# Designing a minibinder for a lumazine-binding protein

How can a small helical protein grip a surface where greasy side chains lie among charged and polar ones? Burying hydrocarbon is favorable, but polar groups stripped of water need new partners. This site, spread over helix, strands and loops of a lumazine-binding protein from Flavobacteriaceae, poses that problem.

Target sequence: MKRFSFSLLFFCLTFTISAQNSSEEEAIKKTVETFFEGFHARDSVIMKSVLADGVIVQTIGKAKSGEIKLHQEDIHKVLKGIVSIPLDTDFKEVLHSFEIKIDGAMANAWTPYSLYINEEFSHCGVNNFQLFKENGDWKIIYLIDTRRREGCEEKKLK

Starting binder: MEEKEEIAEEVLELFEEILEGYPSDEDYFFNKKILLKAVKRALKRMTPEETLAYAERLKKIIEE

Folding the sequences together gives this model.
């Protein structure tokens, strides 16, 4: 005796078509691009303009021992270091893509990158930005990146 | 110019002071070794006037 009681509760395939507004994606991208504009120009005023007060900055990398380590950055020391670099030293962080997720006043931007110093490959990784929309402006509240020299196609560049 | 070289050595000392406490591990954003290499390269290309201006700029950054 077979009994099929199907409430086929249609689990709506929630394709979370991210409720991404294309203008919000552009604004978030602009925030991230402005940060790197400041970085490339050695301009801490530009960089701070898109950083929230109390921004957290961290880096994950491999120590000489082979241990993977998390480092907390002092944003004020980072900014001082950047503005002290000679302007004729070319530092270029190339962002290969933006993958952006938005939920109201919160967003994430996932940006694979390569860093070049005087046109020579230095390292690659991914930037993971967390953003908050405060008073109509997207600000970076948390930035963590990975750094590696392996598994980077750009390390073949000269 | 020997005067430029003396100022350039001062620049390197000032830059090392700014980077004090900067992570020296090679896996940091702008690790100290890479930054010093870049500064040394830039110093070779600077005029004596540019070198002096850079030293004065670094002194101001340190004072802040």
């Amino acid at each position: 005796m077979k009994r099929f009681s199907f409430s086929l509760l249609f689990f709506c395939l929630t394709f979370t078509i991210s409720a991404q507004n294309s203008s919000e994606e552009e604004a978030i991208k602009k925030t991230v691009e402005t940060f790197f504009e400041g970085f490339h120009a050695r301009d801490s005023v530009i960089m701070k303009s898109v950083l929230a007060d109390g921004v957290i900055v961290q880096t994950i990398g491999k120590a000489k021992s082979g241990e993977i380590k998390l480092h907390q950055e002092d944003i004020h020391k980072v900014l001082k270091g950047i503005v002290s670099i000679p302007l004729d030293t070319d530092f270029k962080e190339v962002l290969h893509s933006f993958e952006i997720k938005i939920d109201g006043a919160m967003a994430n931007a996932w940006t694979p990158y390569s860093l070049y110093i005087n046109e020579e490959f230095s390292h690659c990784g991914v930037n993971n930005f967390q953003l908050f929309k405060e008073n109509g402006d997207w600000k970076i509240i948390y930035l963590i990146d990975t750094r590696r020299r392996e598994g980077c196609e750009e390390k073949k560049l000269k | 110019m020997e005067e430029k070289e003396e100022i350039a050595e001062e620049v390197l000392e000032l830059f090392e002071e700014i980077l004090e406490g900067y992570p020296s591990d090679e896996d940091y954003f702008f690790n100290k070794k890479i930054l010093l290499k870049a500064v040394k390269r830039a110093l070779k290309r600077m005029t004596p006037e540019e070198t002096l201006a850079y030293a004065e700029r670094l002194k101001k950054i340190i004072e802040e």

All structures and outcomes here are computed predictions, with nothing measured in a laboratory. Each design adds mutations to the best binder so far, called the parent, and is compared with it.

## Design 1: Pro23 to Gln, Ala42 to Ser

Q: Is predicted binding impaired by Pro23 to Gln and Ala42 to Ser?

A: Not at all; it is predicted to be greatly enhanced. In helix 2, Ser42 keeps alanine's packing against target Pro86 and adds hydrogen bonds to target Asp88 and Thr89. Loop residue 23 gives up a faint contact with target Glu73. Binder Ile34, Leu35 and Lys37 also engage target Ser122, Ile117 and Glu120, respectively. The new hydroxyl plausibly suits this polar patch, though neither mutation is tested alone. Both carry forward in the new parent.

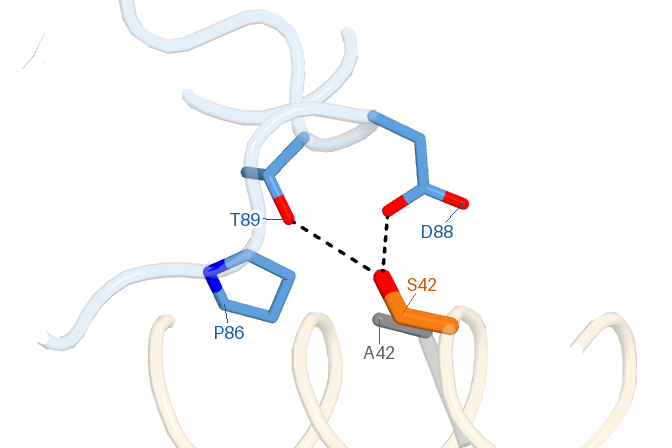
Ala42 to Ser, with the old side chain gray, the new one orange, and target Pro86, Asp88 and Thr89 blue. Dashes in these pictures mark polar contacts in a single prediction; the text goes by what most predictions agree on, which may be fewer bonds.

## Design 2: Ile61 to Asp, Glu64 to Tyr

Q: Does the variant with Ile61 to Asp and Glu64 to Tyr show enhanced predicted affinity over the parent?

A: No, predicted affinity is greatly diminished. Ile61 in helix 3 nestles against target Lys80, Val83 and Ser84, whereas aspartate only grazes Lys80. The binder's terminal residue, previously in faint contact, gains a backbone hydrogen bond with that lysine. Lost hydrophobic packing is a likely cost, but the tyrosine may contribute.

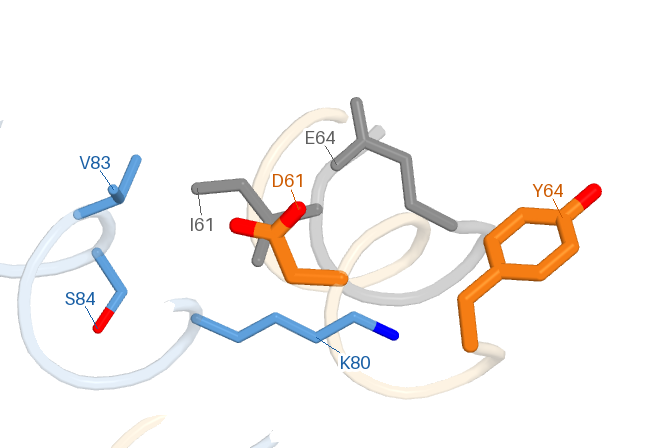
Ile61 to Asp and Glu64 to Tyr, with target Lys80, Val83 and Ser84.

## Design 3: Phe30 to Tyr, Arg41 to Met

Q: What would you expect Phe30 to Tyr and Arg41 to Met to do to binding strength, if anything?

A: Probably nothing, according to the prediction, so the parent stays. In helix 2, the ring at position 30 trades target His123, Arg147 and Arg148 for Arg149. Methionine drops arginine's marginal contact with target Asn118, and binder Tyr28 leaves target His71. These contacts appear replaceable or dispensable.

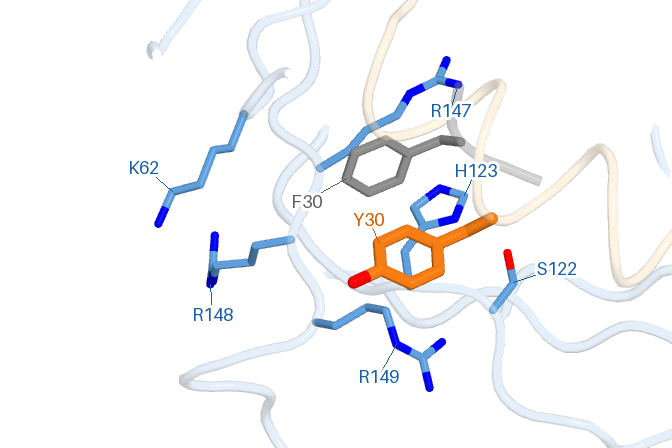
Phe30 to Tyr, with target His123, Arg147, Arg148 and Arg149.

## Design 4: Tyr28 to Pro, Ile34 to Val

Q: Is predicted binding impaired by Tyr28 to Pro and Ile34 to Val?

A: Yes, it is predicted to be impaired. Proline loses the tyrosine's contact with target His71. Ile34 rests on target Ile117 and Ser122, but the shorter valine scarcely reaches Ile117. The binder shifts, breaking its Lys37 salt bridge to target Glu120. Proline may disturb helix 2, and valine may be too small.

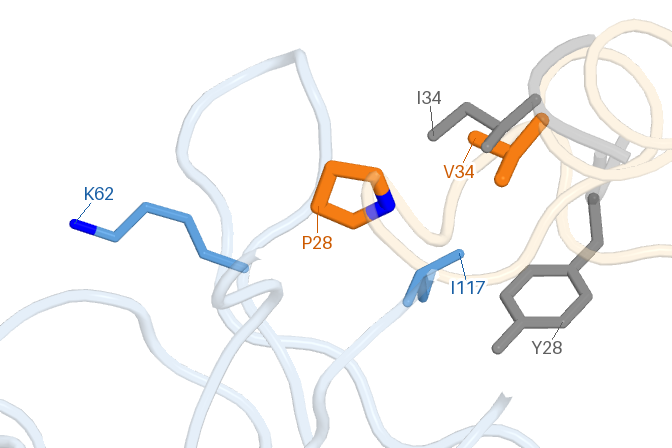
Tyr28 to Pro and Ile34 to Val, with target Lys62 and Ile117 and the old binder overlaid on the new pose.

## Design 5: Phe29 to Asp, Lys37 to Asn

Q: Does the variant with Phe29 to Asp and Lys37 to Asn show enhanced modelled affinity over the parent?

A: No, modelled affinity is diminished. Phe29 in helix 2 has no stable partner, and aspartate gains a salt bridge to target Lys64. Neutral Asn37, however, loses the bridge to target Glu120, which may be the more valuable pairing.

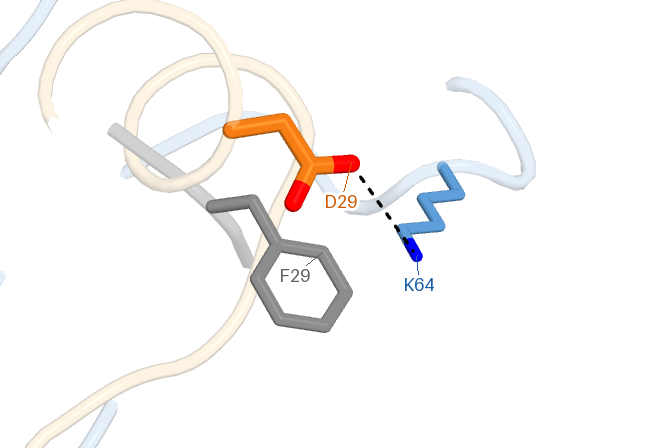
Phe29 to Asp, with target Lys64.

## Design 6: Tyr28 to Thr, Phe29 to Asp

Q: How would you expect Tyr28 to Thr and Phe29 to Asp to affect binding, if at all?

A: Probably not at all; the prediction is about level, and the parent stays. Thr28 exchanges packing on target His71 for a hydrogen bond to target Arg147, while the previously idle position 29 brushes target Lys64. Tolerance of Asp29 here points toward Asn37 as the liability in design 5.

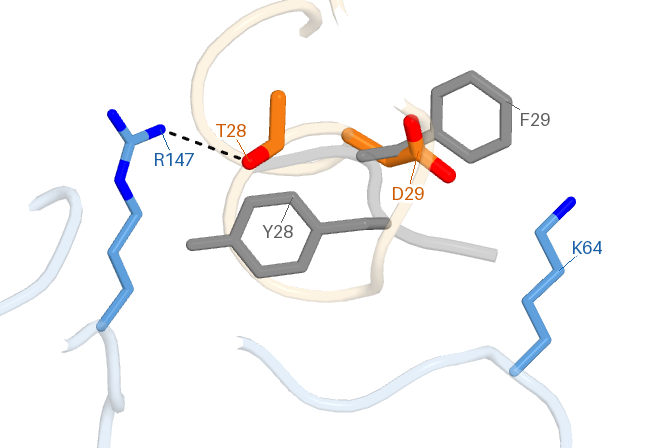
Tyr28 to Thr and Phe29 to Asp, with target Lys64 and Arg147 and the old binder overlaid on the new pose.

## Design 7: Phe15 to Met, Tyr28 to Ser

Q: Is computed binding impaired by Phe15 to Met and Tyr28 to Ser?

A: Yes, computed binding is impaired. Phe15 in helix 1 covers target Ser84 and Ile85; methionine retains only Ser84. Ser28 swaps target His71 for a backbone hydrogen bond with target Arg147. Despite new contacts elsewhere, binder residues 34, 35 and 37 lose partners, so the cost could arise in either helix.

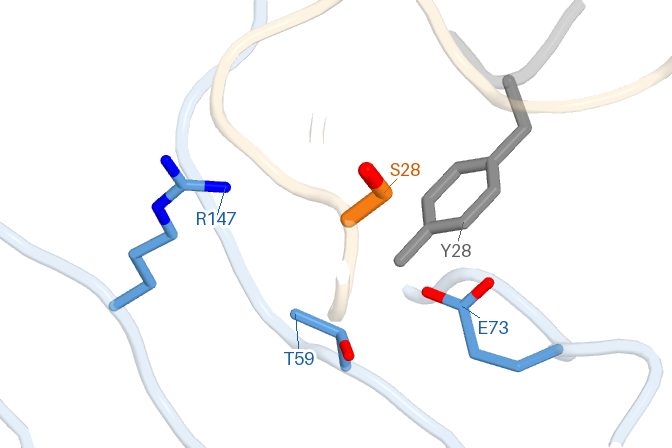
Tyr28 to Ser, with target Thr59, Glu73 and Arg147 and the old binder overlaid on the new pose.

## Design 8: Phe15 to Tyr, Asp27 to Ile

Q: Does the variant with Phe15 to Tyr and Asp27 to Ile show enhanced predicted affinity over the parent?

A: No, predicted affinity is diminished. Tyrosine also loses target Ile85, suggesting that an aromatic ring alone is insufficient. Position 27 in helix 2 remains peripheral, skimming target Arg147 instead of Ala63 and Lys64. Extra hydrophobic contacts from binder Phe30 apparently fail to compensate.

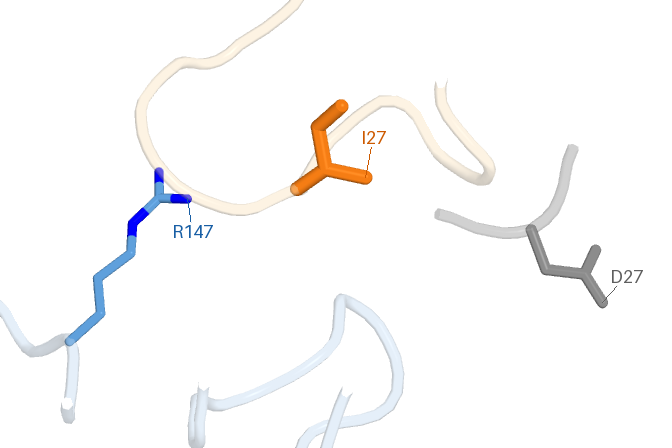
Asp27 to Ile, with target Arg147 and the old binder overlaid on the new pose.

## Design 9: Leu58 to Tyr, Glu64 to Tyr

Q: What would you expect Leu58 to Tyr and Glu64 to Tyr to do to binding, if anything?

A: Probably weaken it greatly, the prediction says. In helix 3, Tyr58 keeps leucine's contact with target Ser84 and hydrogen-bonds to its backbone, but binder Tyr54 loses its own bond there. Tyr64 again forms a backbone hydrogen bond with target Lys80. Crowding at position 58 is plausible, yet Tyr64 also accompanies the large drop in design 2.

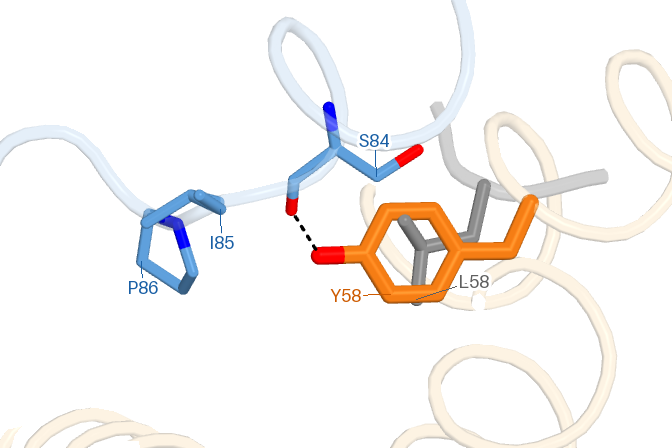
Leu58 to Tyr, with target Ser84, Ile85 and Pro86.

## Design 10: Phe30 to Trp, Arg45 to Lys

Q: Is predicted binding impaired by Phe30 to Trp and Arg45 to Lys?

A: No, it is predicted to be preserved, and the parent stays. Like tyrosine, Trp30 moves from target His123, Arg147 and Arg148 to Arg149. Either basic residue at position 45, late in helix 2, hardly reaches target Asp88. Both positions seem to accept conservative changes.

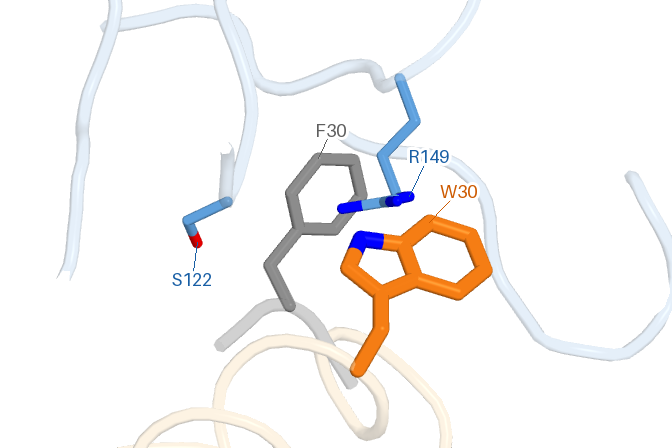
Phe30 to Trp, with target Ser122 and Arg149 and the old binder overlaid on the new pose.

## Design 11: Ile34 to Arg, Leu58 to Ile

Q: Does the variant with Ile34 to Arg and Leu58 to Ile show enhanced computed affinity over the parent?

A: No, computed affinity is sharply diminished. Arg34 keeps target Ser122, loses Ile117 and brings positive charge near target Arg149. Binder Leu35 and Lys37 disengage from target Ile117 and Glu120. Since Ile58 still meets target Ser84, repulsion and lost packing around position 34 are the likelier explanation.

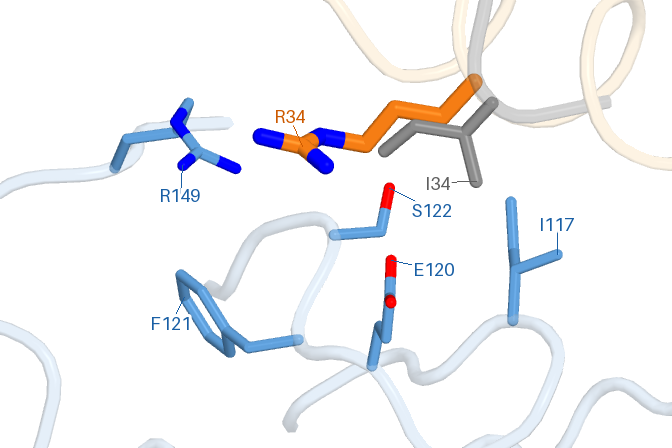
Ile34 to Arg, with target Ile117, Glu120, Ser122 and Arg149.

## Design 12: Asp27 to Ala, Ile34 to Leu

Q: How would you expect Asp27 to Ala and Ile34 to Leu to affect binding, if at all?

A: Probably strengthen it, according to the prediction. Where aspartate only skims the surface, Ala27 tucks against target His123, Arg147 and Arg148. Leu34 keeps target Ile117 and Ser122 and adds Glu120. The binder shifts, and its Glu26 hydrogen-bonds to target Lys62, backbone to backbone. Alanine's small size and leucine's shape may together seat helix 2 better. Both mutations carry forward in the new parent.

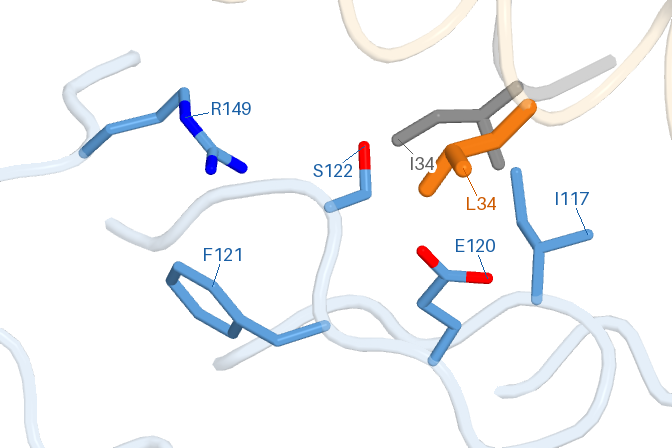
Ile34 to Leu, with target Ile117, Glu120 and Ser122.

## Design 13: Asn31 to Asp, Glu64 to Gln

Q: Is modelled binding impaired by Asn31 to Asp and Glu64 to Gln?

A: Yes, modelled binding is impaired. Asn31 in helix 2 hydrogen-bonds to target Ser122 and lies against His123; aspartate instead pairs with target Arg149. The binder shifts, losing the Glu26 backbone bond and some Ala27 packing, which may outweigh the new salt bridge. Position 64 grazes target Lys80 either way.

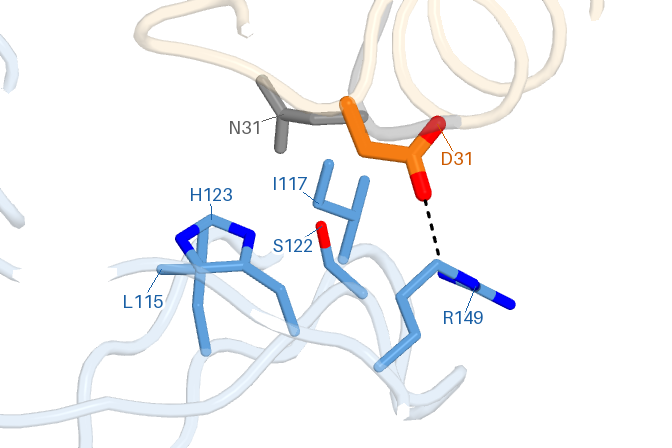
Asn31 to Asp, with target Ser122, His123 and Arg149.

## Design 14: Tyr28 to Phe, Asn31 to Asp

Q: Does the variant with Tyr28 to Phe and Asn31 to Asp show enhanced predicted affinity over the parent?

A: No, predicted affinity is diminished. Position 28 goes from brushing target Arg147 to resting on target Val78. Asp31 again abandons target Ser122 and His123 for Arg149, and binder Glu26 and Ala27 lose contacts as the pose changes. The repetition suggests that this salt bridge draws helix 2 out of place.

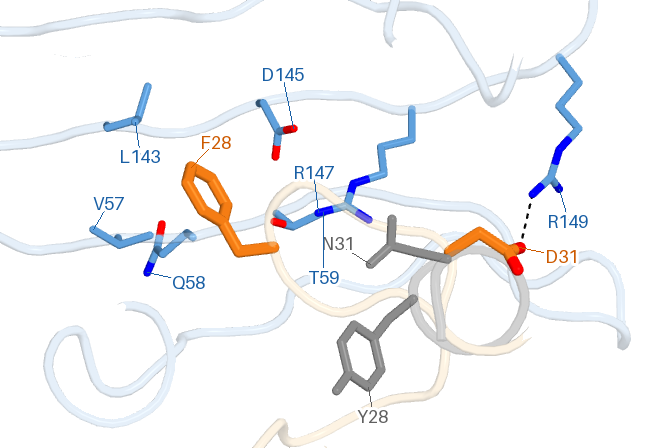
Tyr28 to Phe and Asn31 to Asp, with target Thr59, Arg147 and Arg149 and the old binder overlaid on the new pose.

## Design 15: Phe30 to Glu, Asn31 to Asp

Q: What would you expect Phe30 to Glu and Asn31 to Asp to do to binding, if anything?

A: Probably nothing; predicted binding is comparable, and the parent stays. Phe30 lies against target Ser122 and Arg149, while glutamate keeps the arginine contact and adds a salt bridge to it. Asp31 now hydrogen-bonds to asparagine's old partners, target Ser122 and His123, and pairs with Arg147. Glu30 may occupy Arg149 and so let Asp31 stay in place.

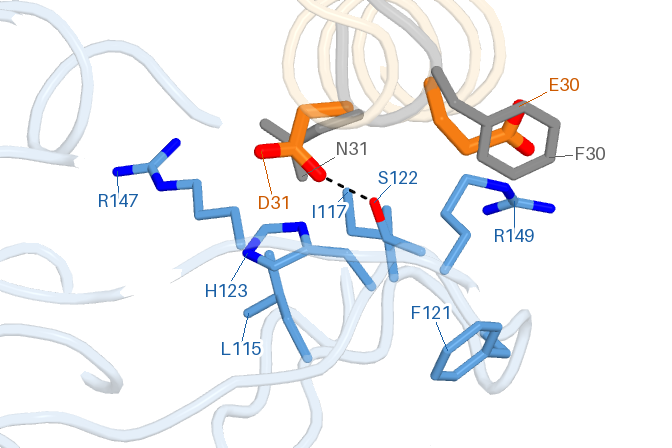
Phe30 to Glu and Asn31 to Asp, with target Ser122, His123, Arg147 and Arg149.

## Design 16: Phe15 to Leu, Arg57 to Glu

Q: Is predicted binding impaired by Phe15 to Leu and Arg57 to Glu?

A: Yes, it is predicted to be severely impaired. Leu15 keeps target Ser84 but loses Ile85. Arg57 in helix 3 donates a hydrogen bond to the backbone of target Val83; glutamate cannot, and makes no lasting contact. The binder also shifts, loosening its Glu26 and Ala27. Either mutation could be responsible.

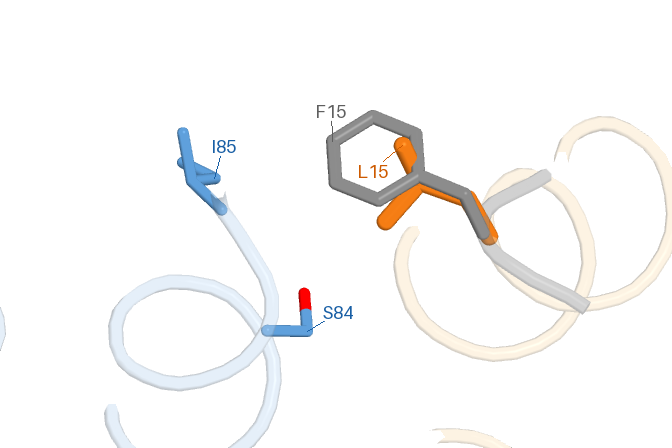
Phe15 to Leu, with target Ser84 and Ile85.

## The final binder

Design 12 is the best overall, with predicted binding far better than the start and a confidently modelled interface. It carries Pro23 to Gln, Asp27 to Ala, Ile34 to Leu and Ala42 to Ser.

Final sequence: MEEKEEIAEEVLELFEEILEGYQSDEAYFFNKKLLLKAVKRSLKRMTPEETLAYAERLKKIIEE

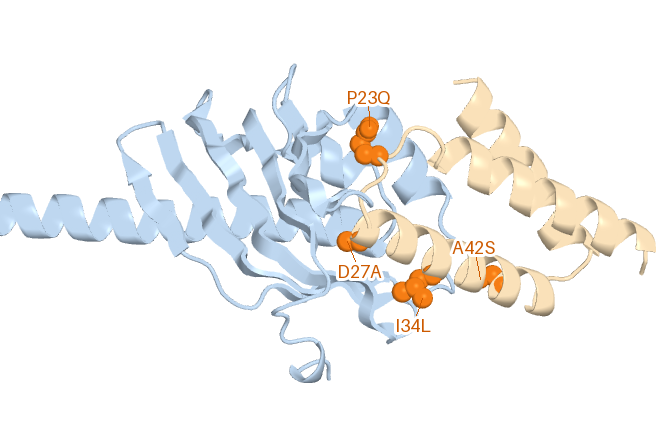
The final complex, with the target pale blue, the binder pale orange and side chains that differ from the start as orange spheres.

## What this target wants

Because mutations come in pairs, preferences at single positions are inferences. Against the target stretch from Lys80 to Thr89, the predictions favor hydrophobic packing by binder Phe15, Leu58 and Ile61, backed by hydrogen-bond donors at Ser42, Tyr54 and Arg57. Against the target's strands, they favor a small Ala27, a hydrogen-bonding Asn31, aliphatic Leu34 and Leu35, and a positive Lys37 facing target Glu120. Binder positions 28 to 30 appear more forgiving.

The predictions argue against replacing Phe15, placing acids at 57 or 61, tyrosine at 58 or 64, proline at 28, or valine or arginine at 34, and against Asp31 without Glu30. Above all, they favor new polar contacts that leave the core packing intact.